# Reading the interface between a minibinder and MGMAQ_3846

The starting design is an 86-residue minibinder that rests its second and fourth helices mainly against one helix of its target, the UPF0102 protein MGMAQ_3846 from Alphaproteobacteria.

Target sequence: MKNRQARGLKAWTLGLRAETMAVWLLRFKGYRILARREKTPVGELDIVARRGTVLAIVEVKARGTLQDAAEALTPRQRQRLERATEAFVARRDDLAHLDIRFDLVLIAGGRATHVVDAWRPGL

Starting design: GLSLGERAEREFQRNERELGSPRGVDLYVRLFDVGVGAELAEDDDDEEGRRRYRRRFRELAEEIKDIPASPELQRAARILKALMAR

Predicted structure:
């Protein structure tokens, strides 16, 4: 038997995989999930999602606190994600016209927080 | 008179507040929990869990029919219904 009774469907009590929480948060916000764990020659993209004319590249960070999760996104990782996004879009002509946006989903204590437009390339 | 943008913003704010009611928020969170739980059961090949979450979704969908539902709540329910239909 799990440490807790199998009673709760609530995200905060399940110890859920961070990616799954982020995907459902985005789905309920109206995003269409285009890719998960998408591999490119220069790195992996956690979630690629679309809503309207925006192509959201969503990195998921899970830590003990939201502050620790936010700090886990380093400048080196941001650059790697930017290059991986270029590689991904280069293979998807159908996405070339969308406005690329880099987002975070931060997960701590069973809570998921979506930070829209979390960083911009070159800054 | 109000501009078209001002009218659209008032409509958006009205719709947003419907989700903010205690009952609407509760139903939305329960739909979220079902979606997450169903996907985890699928990932773990937990057929009993998958059947349990399908049943919970059906019960929740009936509850939603008995109230005026916001556009946000209706969208969440439609997304889950599509997933549960496979």
């Amino acid at each position: 038997m799990k440490n807790r009774q199998a009673r709760g469907l609530k995200a905060w009590t399940l110890g859920l995989r961070a990616e799954t929480m982020a995907v459902w948060l985005l789905r309920f916000k109206g995003y269409r999930i285009l890719a998960r764990r998408e591999k490119t020659p220069v790195g992996e993209l956690d979630i690629v999602a679309r809503r309207g004319t925006v192509l959201a590249i969503v990195e998921v960070k899970a830590r003990g606190t939201l502050q620790d999760a936010a700090e886990a996104l380093t400048p080196r990782q941001r650059q790697r994600l930017e290059r991986a996004t270029e590689a991904f879009v280069a293979r998807r002509d159908d996405l070339a016209h969308l406005d690329i946006r880099f987002d975070l989903v931060l997960i701590a204590g069973g809570r998921a927080t979506h930070v829209v437009d979390a960083w911009r390339p070159g800054l | 008179g109000l501009s078209l943008g001002e009218r659209a913003e008032r409509e958006f704010q009205r719709n947003e507040r419907e989700l903010g009611s205690p009952r609407g928020v509760d139903l939305y969170v329960r739909l979220f929990d079902v979606g997450v739980g169903a996907e985890l059961a699928e990932d773990d090949d937990d057929e009993e869990g998958r059947r349990r979450y399908r049943r919970r979704f059906r019960e929740l969908a009936e509850e939603i029919k008995d109230i005026p539902a916001s556009p946000e709540l209706q969208r969440a329910a439609r997304i889950l219904k599509a997933l549960m239909a496979r």

The interface centers on two aromatic target residues, Trp24 and Phe28. Binder Tyr28, Leu31 and Ala76 lie against Phe28, binder Val36 and Leu83 against Trp24, and binder Phe32 and Leu80 against both. Every structure and effect on binding here is a computer prediction, not a measurement. Each mutant is compared with the working design, meaning the best so far.

## 1. Valine 34 to aspartate

Is binding weaker or stronger with valine 34 to aspartate? Weaker, by prediction. Val34, in the binder's second helix, has no steady target contact, yet the mutant cannot be placed reliably. Contacts do not explain this, though aspartate is generally a poor helix former.

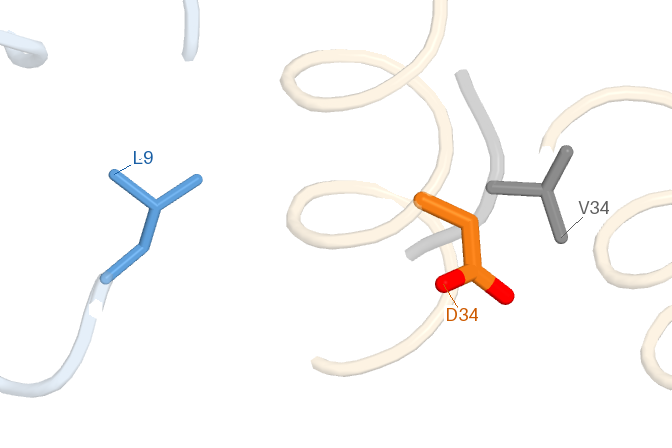
Valine 34 to aspartate, with the old side chain in gray, the new one in orange and target Leu9 in blue. Each close-up shows one of several predicted models, with close polar atoms joined by dashes; the discussion ignores those that don't recur across predictions.

## 2. Phenylalanine 32 to tyrosine

Before I order phenylalanine 32 to tyrosine, does it hurt binding? Yes, predicted binding suffers. Phe32 nestles against target Trp24, Leu25 and Phe28, while the mutant has no dependable docking position. The added hydroxyl may lack a hydrogen-bond partner in this oily patch.

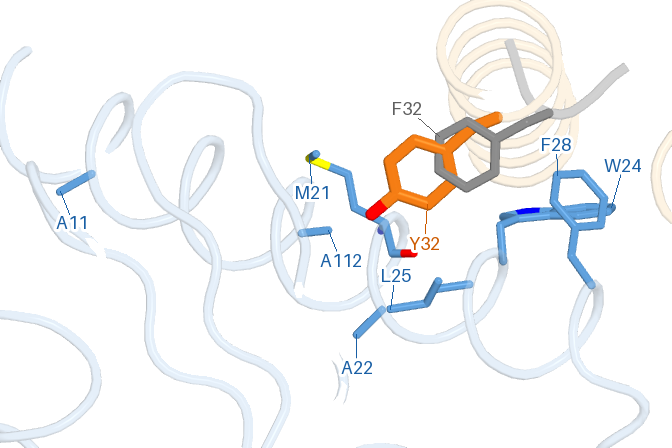
Phenylalanine 32 to tyrosine, with target Met21, Trp24, Leu25 and Phe28.

## 3. Glycine 35 to serine

What happens to binding with glycine 35 to serine? It is expected to fall. The backbone of Gly35 hydrogen-bonds to target Trp24, and with serine the binder's placement becomes uncertain. So close an approach may leave no room for a side chain.

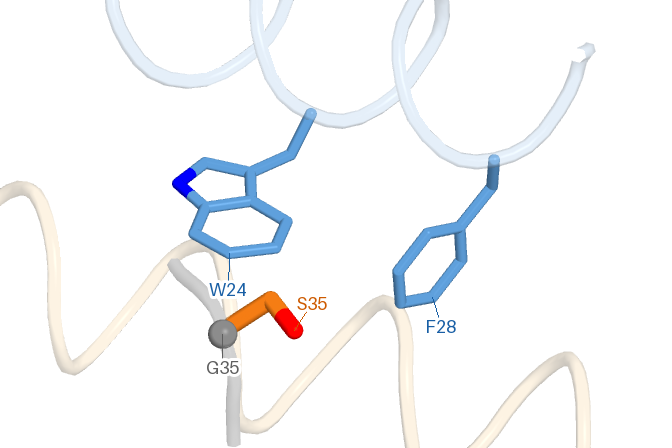
Glycine 35 to serine, laid onto the earlier design's pose beside target Trp24 and Phe28.

## 4. Glutamate 39 to valine

Does glutamate 39 to valine make a weaker or stronger binder? A weaker one, as modelled. Glu39 touches target Thr20, hydrogen-bonds to Trp24 and forms salt bridges with Arg27 and Arg36. Valine's side chain can supply none of those polar links, which may be why no clear bound arrangement emerges.

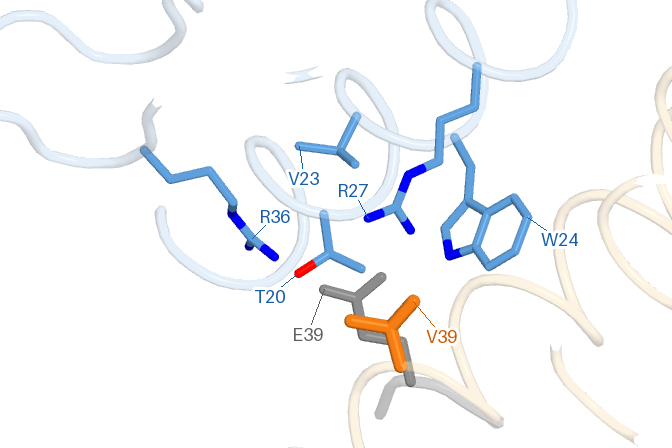
Glutamate 39 to valine, with target Thr20, Trp24, Arg27 and Arg36.

## 5. Tyrosine 28 to phenylalanine

If I order tyrosine 28 to phenylalanine, will binding suffer? Yes, the prediction says so. Binder Tyr28 leans on target Phe28, and without its hydroxyl the complex is no longer convincingly placed. The ring is retained, so that contact does not explain the loss.

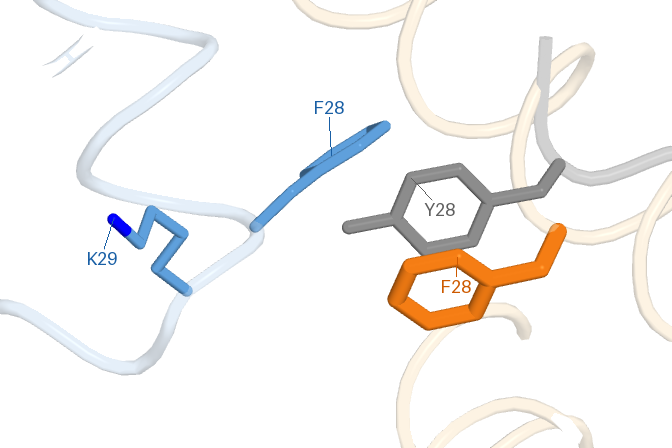
Binder tyrosine 28 to phenylalanine, overlaid on the earlier pose with target Phe28 and Lys29.

## 6. Glutamate 39 to arginine

Where does binding go with glutamate 39 to arginine? Down, by prediction, and the mutant finds no reliable seat. A negative charge paired with target Arg27 and Arg36 becomes positive, probably turning attraction into repulsion.

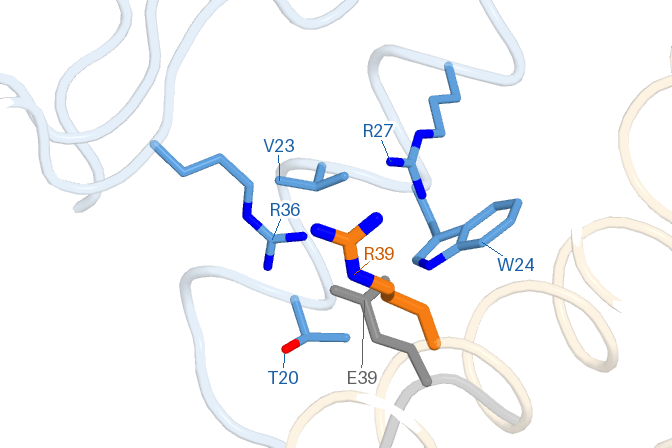
Glutamate 39 to arginine, overlaid on the earlier pose with target Trp24, Arg27 and Arg36.

## 7. Glutamate 39 to tyrosine

Weaker or stronger: the binder with glutamate 39 to tyrosine? Weaker, as computed, with its position on the target in doubt. Tyrosine can hydrogen-bond but cannot replace the salt bridges to target Arg27 and Arg36. Like valine and arginine, it lacks the negative charge this site seems to need.

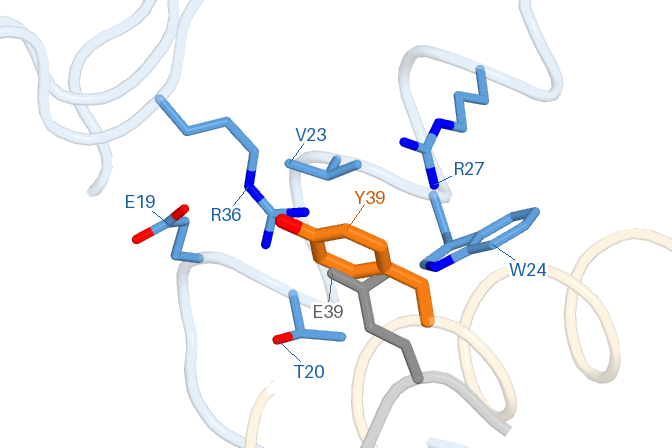
Glutamate 39 to tyrosine, overlaid on the earlier pose with target Thr20, Trp24, Arg27 and Arg36.

## 8. Valine 34 to methionine

Before valine 34 to methionine goes on the order sheet, does it harm binding? Yes, modelled binding drops, and the starting design remains the working design. Val34 has no lasting target partner, and the mutant's docking is unresolved. Methionine suits helices, so helix preference cannot account for both this and the aspartate result. The cause stays unclear.

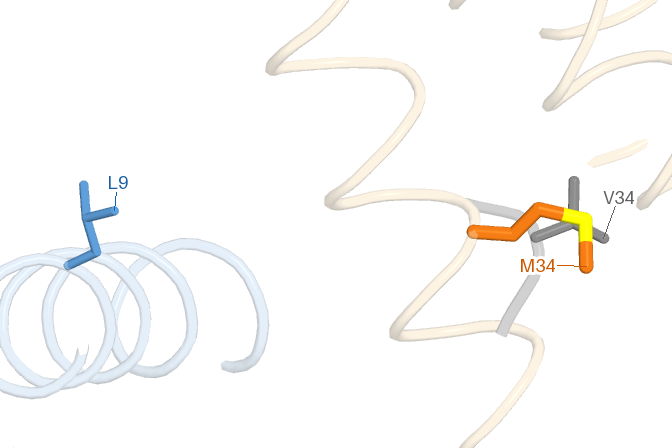
Valine 34 to methionine, with target Leu9.

## 9. Valine 29 to tyrosine

What happens to binding with valine 29 to tyrosine? It is predicted to rise sharply, and this mutant becomes the working design. Val29, in the second helix, makes no consistent contact, and Tyr29 only grazes target Arg111. Meanwhile Leu4, in the binder's first helix, comes to rest on target Leu104. The direct contact seems too slight for such a gain, so the larger ring may help seat the binder against the target's strands.

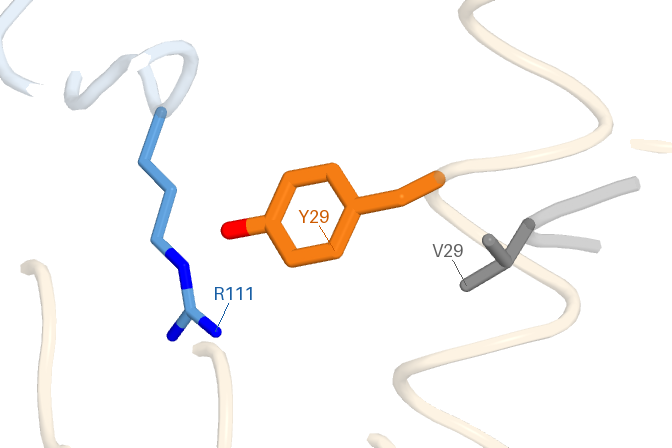
Valine 29 to tyrosine, with target Arg111.

## 10. Phenylalanine 12 to glutamine

Is the binder weaker or stronger with phenylalanine 12 to glutamine? Stronger, by prediction, and the mutation is kept. In the first helix, Phe12 lies against target Arg111, whereas Gln12 hydrogen-bonds to Thr113 on the same strand. Binder Ala8 now meets target Leu66 and binder Glu11 meets Thr113, while binder Leu4 leaves target Leu104. An amide plausibly suits these polar strand residues better than a nonpolar ring.

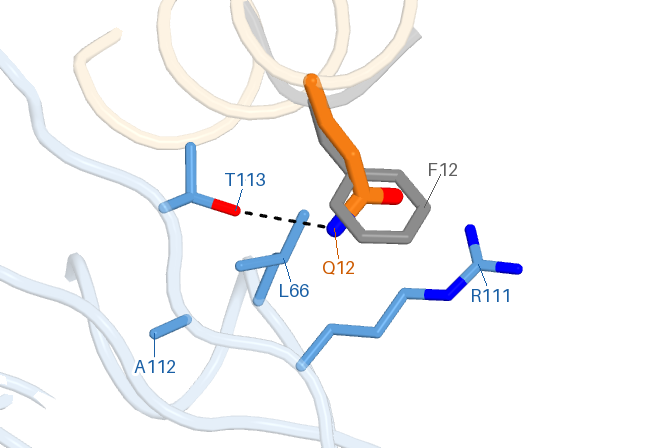
Phenylalanine 12 to glutamine, with target Leu66, Arg111, Ala112 and Thr113.

## 11. Leucine 83 to tryptophan

Would ordering leucine 83 to tryptophan cost me binding? No, it is predicted to help a great deal, and it joins the working design. Both side chains reach from the fourth helix to target Trp24, but the broad indole ring probably covers more of it. Elsewhere, binder Arg7 picks up target Val115 and binder Leu40 picks up target Arg17 and Thr20, while binder Glu11 loses target Thr113.

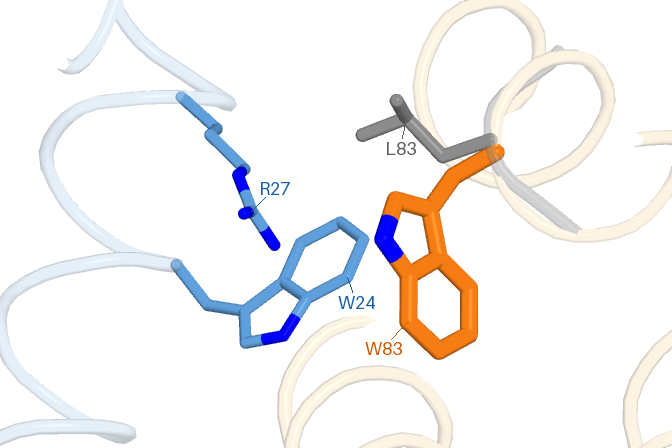
Leucine 83 to tryptophan, with target Trp24 and Arg27.

## 12. Phenylalanine 32 to lysine

How does binding respond to phenylalanine 32 to lysine? It is expected to stay put, so the working design stands. Phe32 now touches target Met21, Trp24, Leu25 and Phe28. Lys32 keeps only Phe28, while binder Val36 gains target Arg17. Lysine's flexible carbon chain may partly stand in for the ring while letting its charge point away.

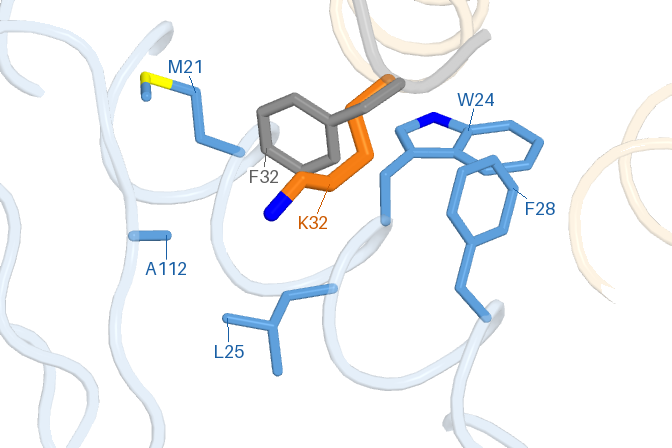
Phenylalanine 32 to lysine, with target Met21, Trp24, Leu25 and Phe28.

## 13. Arginine 75 to tryptophan

Weaker or stronger with arginine 75 to tryptophan? Neither, as modelled, and it is not kept. Either residue at this fourth-helix position hydrogen-bonds to the backbone of target Phe28. Tryptophan also presses on target Phe28 and Gly30, but binder Leu80 loses Phe28, so the changes may cancel.

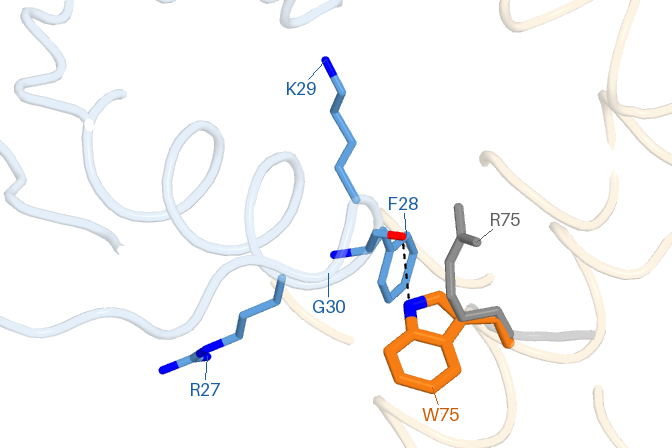
Arginine 75 to tryptophan, with target Arg27, Phe28, Lys29 and Gly30.

## 14. Phenylalanine 32 to methionine

Before I order phenylalanine 32 to methionine, is it bad for binding? No, predicted binding improves, and the mutation is carried forward. Met32 keeps target Met21, Leu25 and Phe28 but gives up Trp24. Binder Tyr28 gains target Leu25, binder Tyr29 hydrogen-bonds to the backbone of target Ala112, and binder Glu11 returns to target Thr113. Binder Arg7 and Leu80 let go of target Val115 and Phe28, respectively.

Methionine is flexible, unlike the rings of phenylalanine and tyrosine, and uncharged, unlike lysine. That combination may fill the hydrophobic patch while letting its neighbors settle closer.

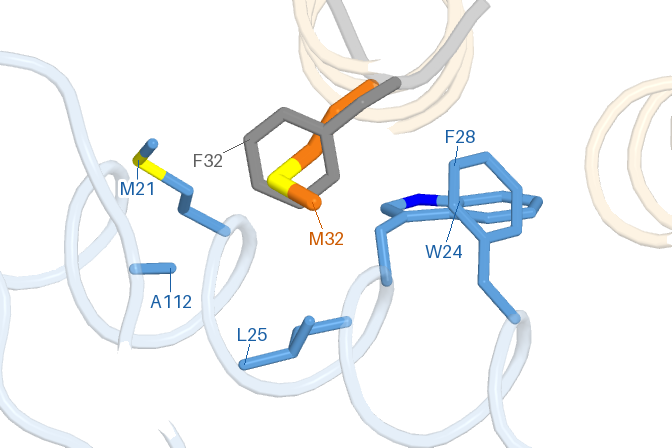
Phenylalanine 32 to methionine, with target Met21, Trp24, Leu25, Phe28 and Ala112.

## 15. Tyrosine 29 to proline

What does tyrosine 29 to proline do to binding? It is predicted to lower it, so tyrosine stays. Tyr29 lies along target Arg111 and bonds to the Ala112 backbone, while proline, like the original valine, holds no steady contact. Binder Tyr28 loses target Leu25, and binder Asp33 loses its salt bridge to target Arg17. A new hydrogen bond from binder Gln12 to Arg111 and the return of binder Leu80 to target Phe28 apparently do not compensate. The position seems to reward tyrosine's reach.

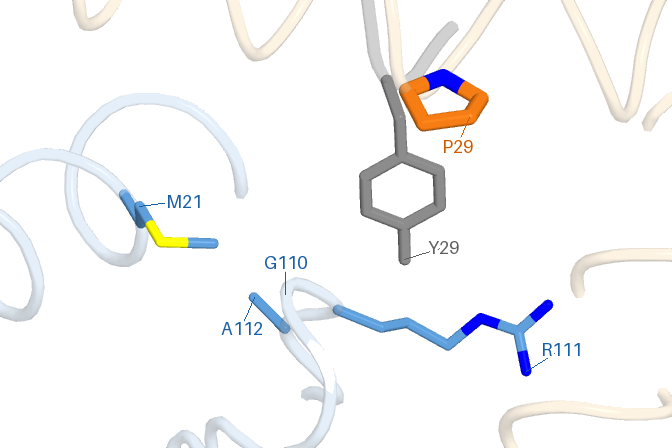
Tyrosine 29 to proline, with target Met21, Gly110, Arg111 and Ala112.

## 16. Leucine 40 to phenylalanine

Does leucine 40 to phenylalanine weaken or strengthen binding? Neither, by prediction, so leucine remains. From the second helix, Leu40 touches target Leu16, and phenylalanine extends this to Arg17 and Thr20. Covering those more polar neighbors with a ring may bring little reward.

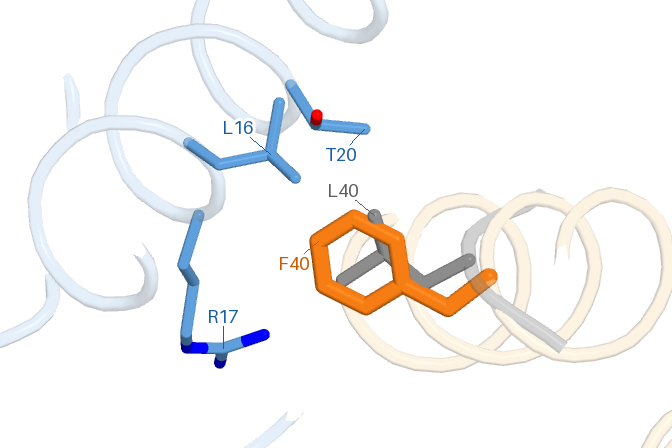
Leucine 40 to phenylalanine, with target Leu16, Arg17 and Thr20.

## 17. Arginine 75 to glutamine

If arginine 75 to glutamine goes on my order, does binding suffer? No, it is computed to be essentially neutral, and it is not adopted. In this working design Arg75 only brushes target Phe28, while Gln75 hydrogen-bonds to that residue's backbone. Such a bond may merely replace one with water.

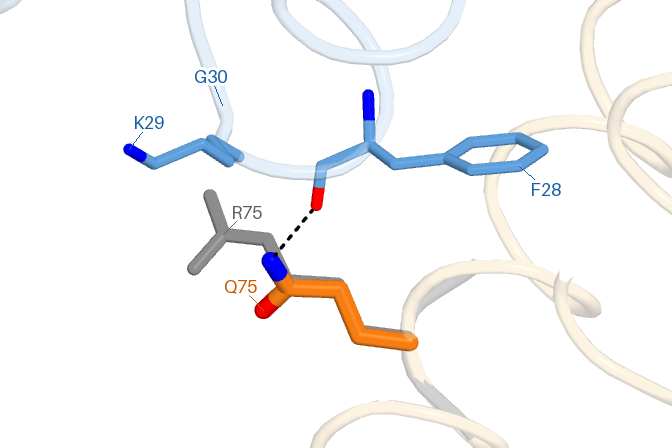
Arginine 75 to glutamine, with target Phe28, Lys29 and Gly30.

## 18. Alanine 76 to serine

What happens to binding with alanine 76 to serine? It is expected to hold level, and alanine is retained. Both small side chains sit against target Phe28 from the fourth helix. Binder Met32 gains target Ala112 as binder Tyr28 loses target Leu25, seemingly an even trade.

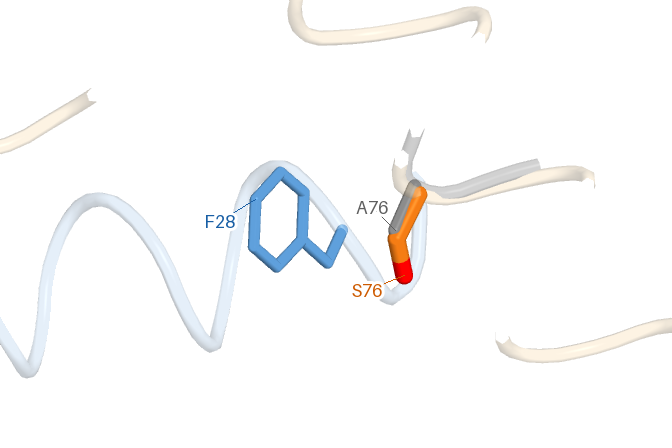
Alanine 76 to serine, with target Phe28.

## The resulting design

The best design overall combines valine 29 to tyrosine, phenylalanine 12 to glutamine, leucine 83 to tryptophan and phenylalanine 32 to methionine. Its predicted binding is far better than the starting design's, and its interface is modelled with confidence.

Final sequence: GLSLGERAEREQQRNERELGSPRGVDLYYRLMDVGVGAELAEDDDDEEGRRRYRRRFRELAEEIKDIPASPELQRAARILKAWMAR

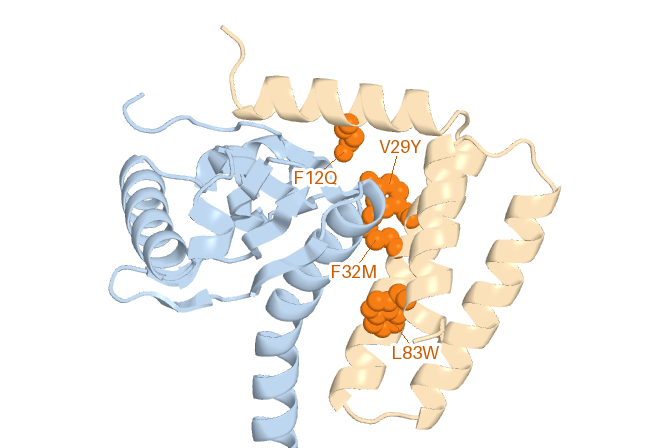
The whole final complex, with the target in pale blue, the binder in pale orange and the side chains that differ from the start as orange spheres.

## What does this target want from a binder?

The predictions favor hydrophobic cover over target Met21, Trp24, Leu25 and Phe28. On the binder, that means a large aromatic at 83 and a flexible nonpolar chain at 32, supported by Tyr28, Leu31, Val36, Ile79 and Leu80. They also favor glycine at 35 for a close approach to target Trp24, and glutamate at 39 facing target Arg27 and Arg36.

Along the target strand from Arg111 to Thr113, they favor side chains with reach and hydrogen-bonding ability: tyrosine at binder position 29 and glutamine at 12. Extra contacts from binder positions 40 and 75 bring no clear predicted benefit, and 76 accepts alanine or serine.

The predictions argue against proline at binder position 29. They also disfavor removing the negative charge at 39, serine at 35, tyrosine at 32, phenylalanine at 28, and aspartate or methionine at 34, though these are assessed only in the starting design.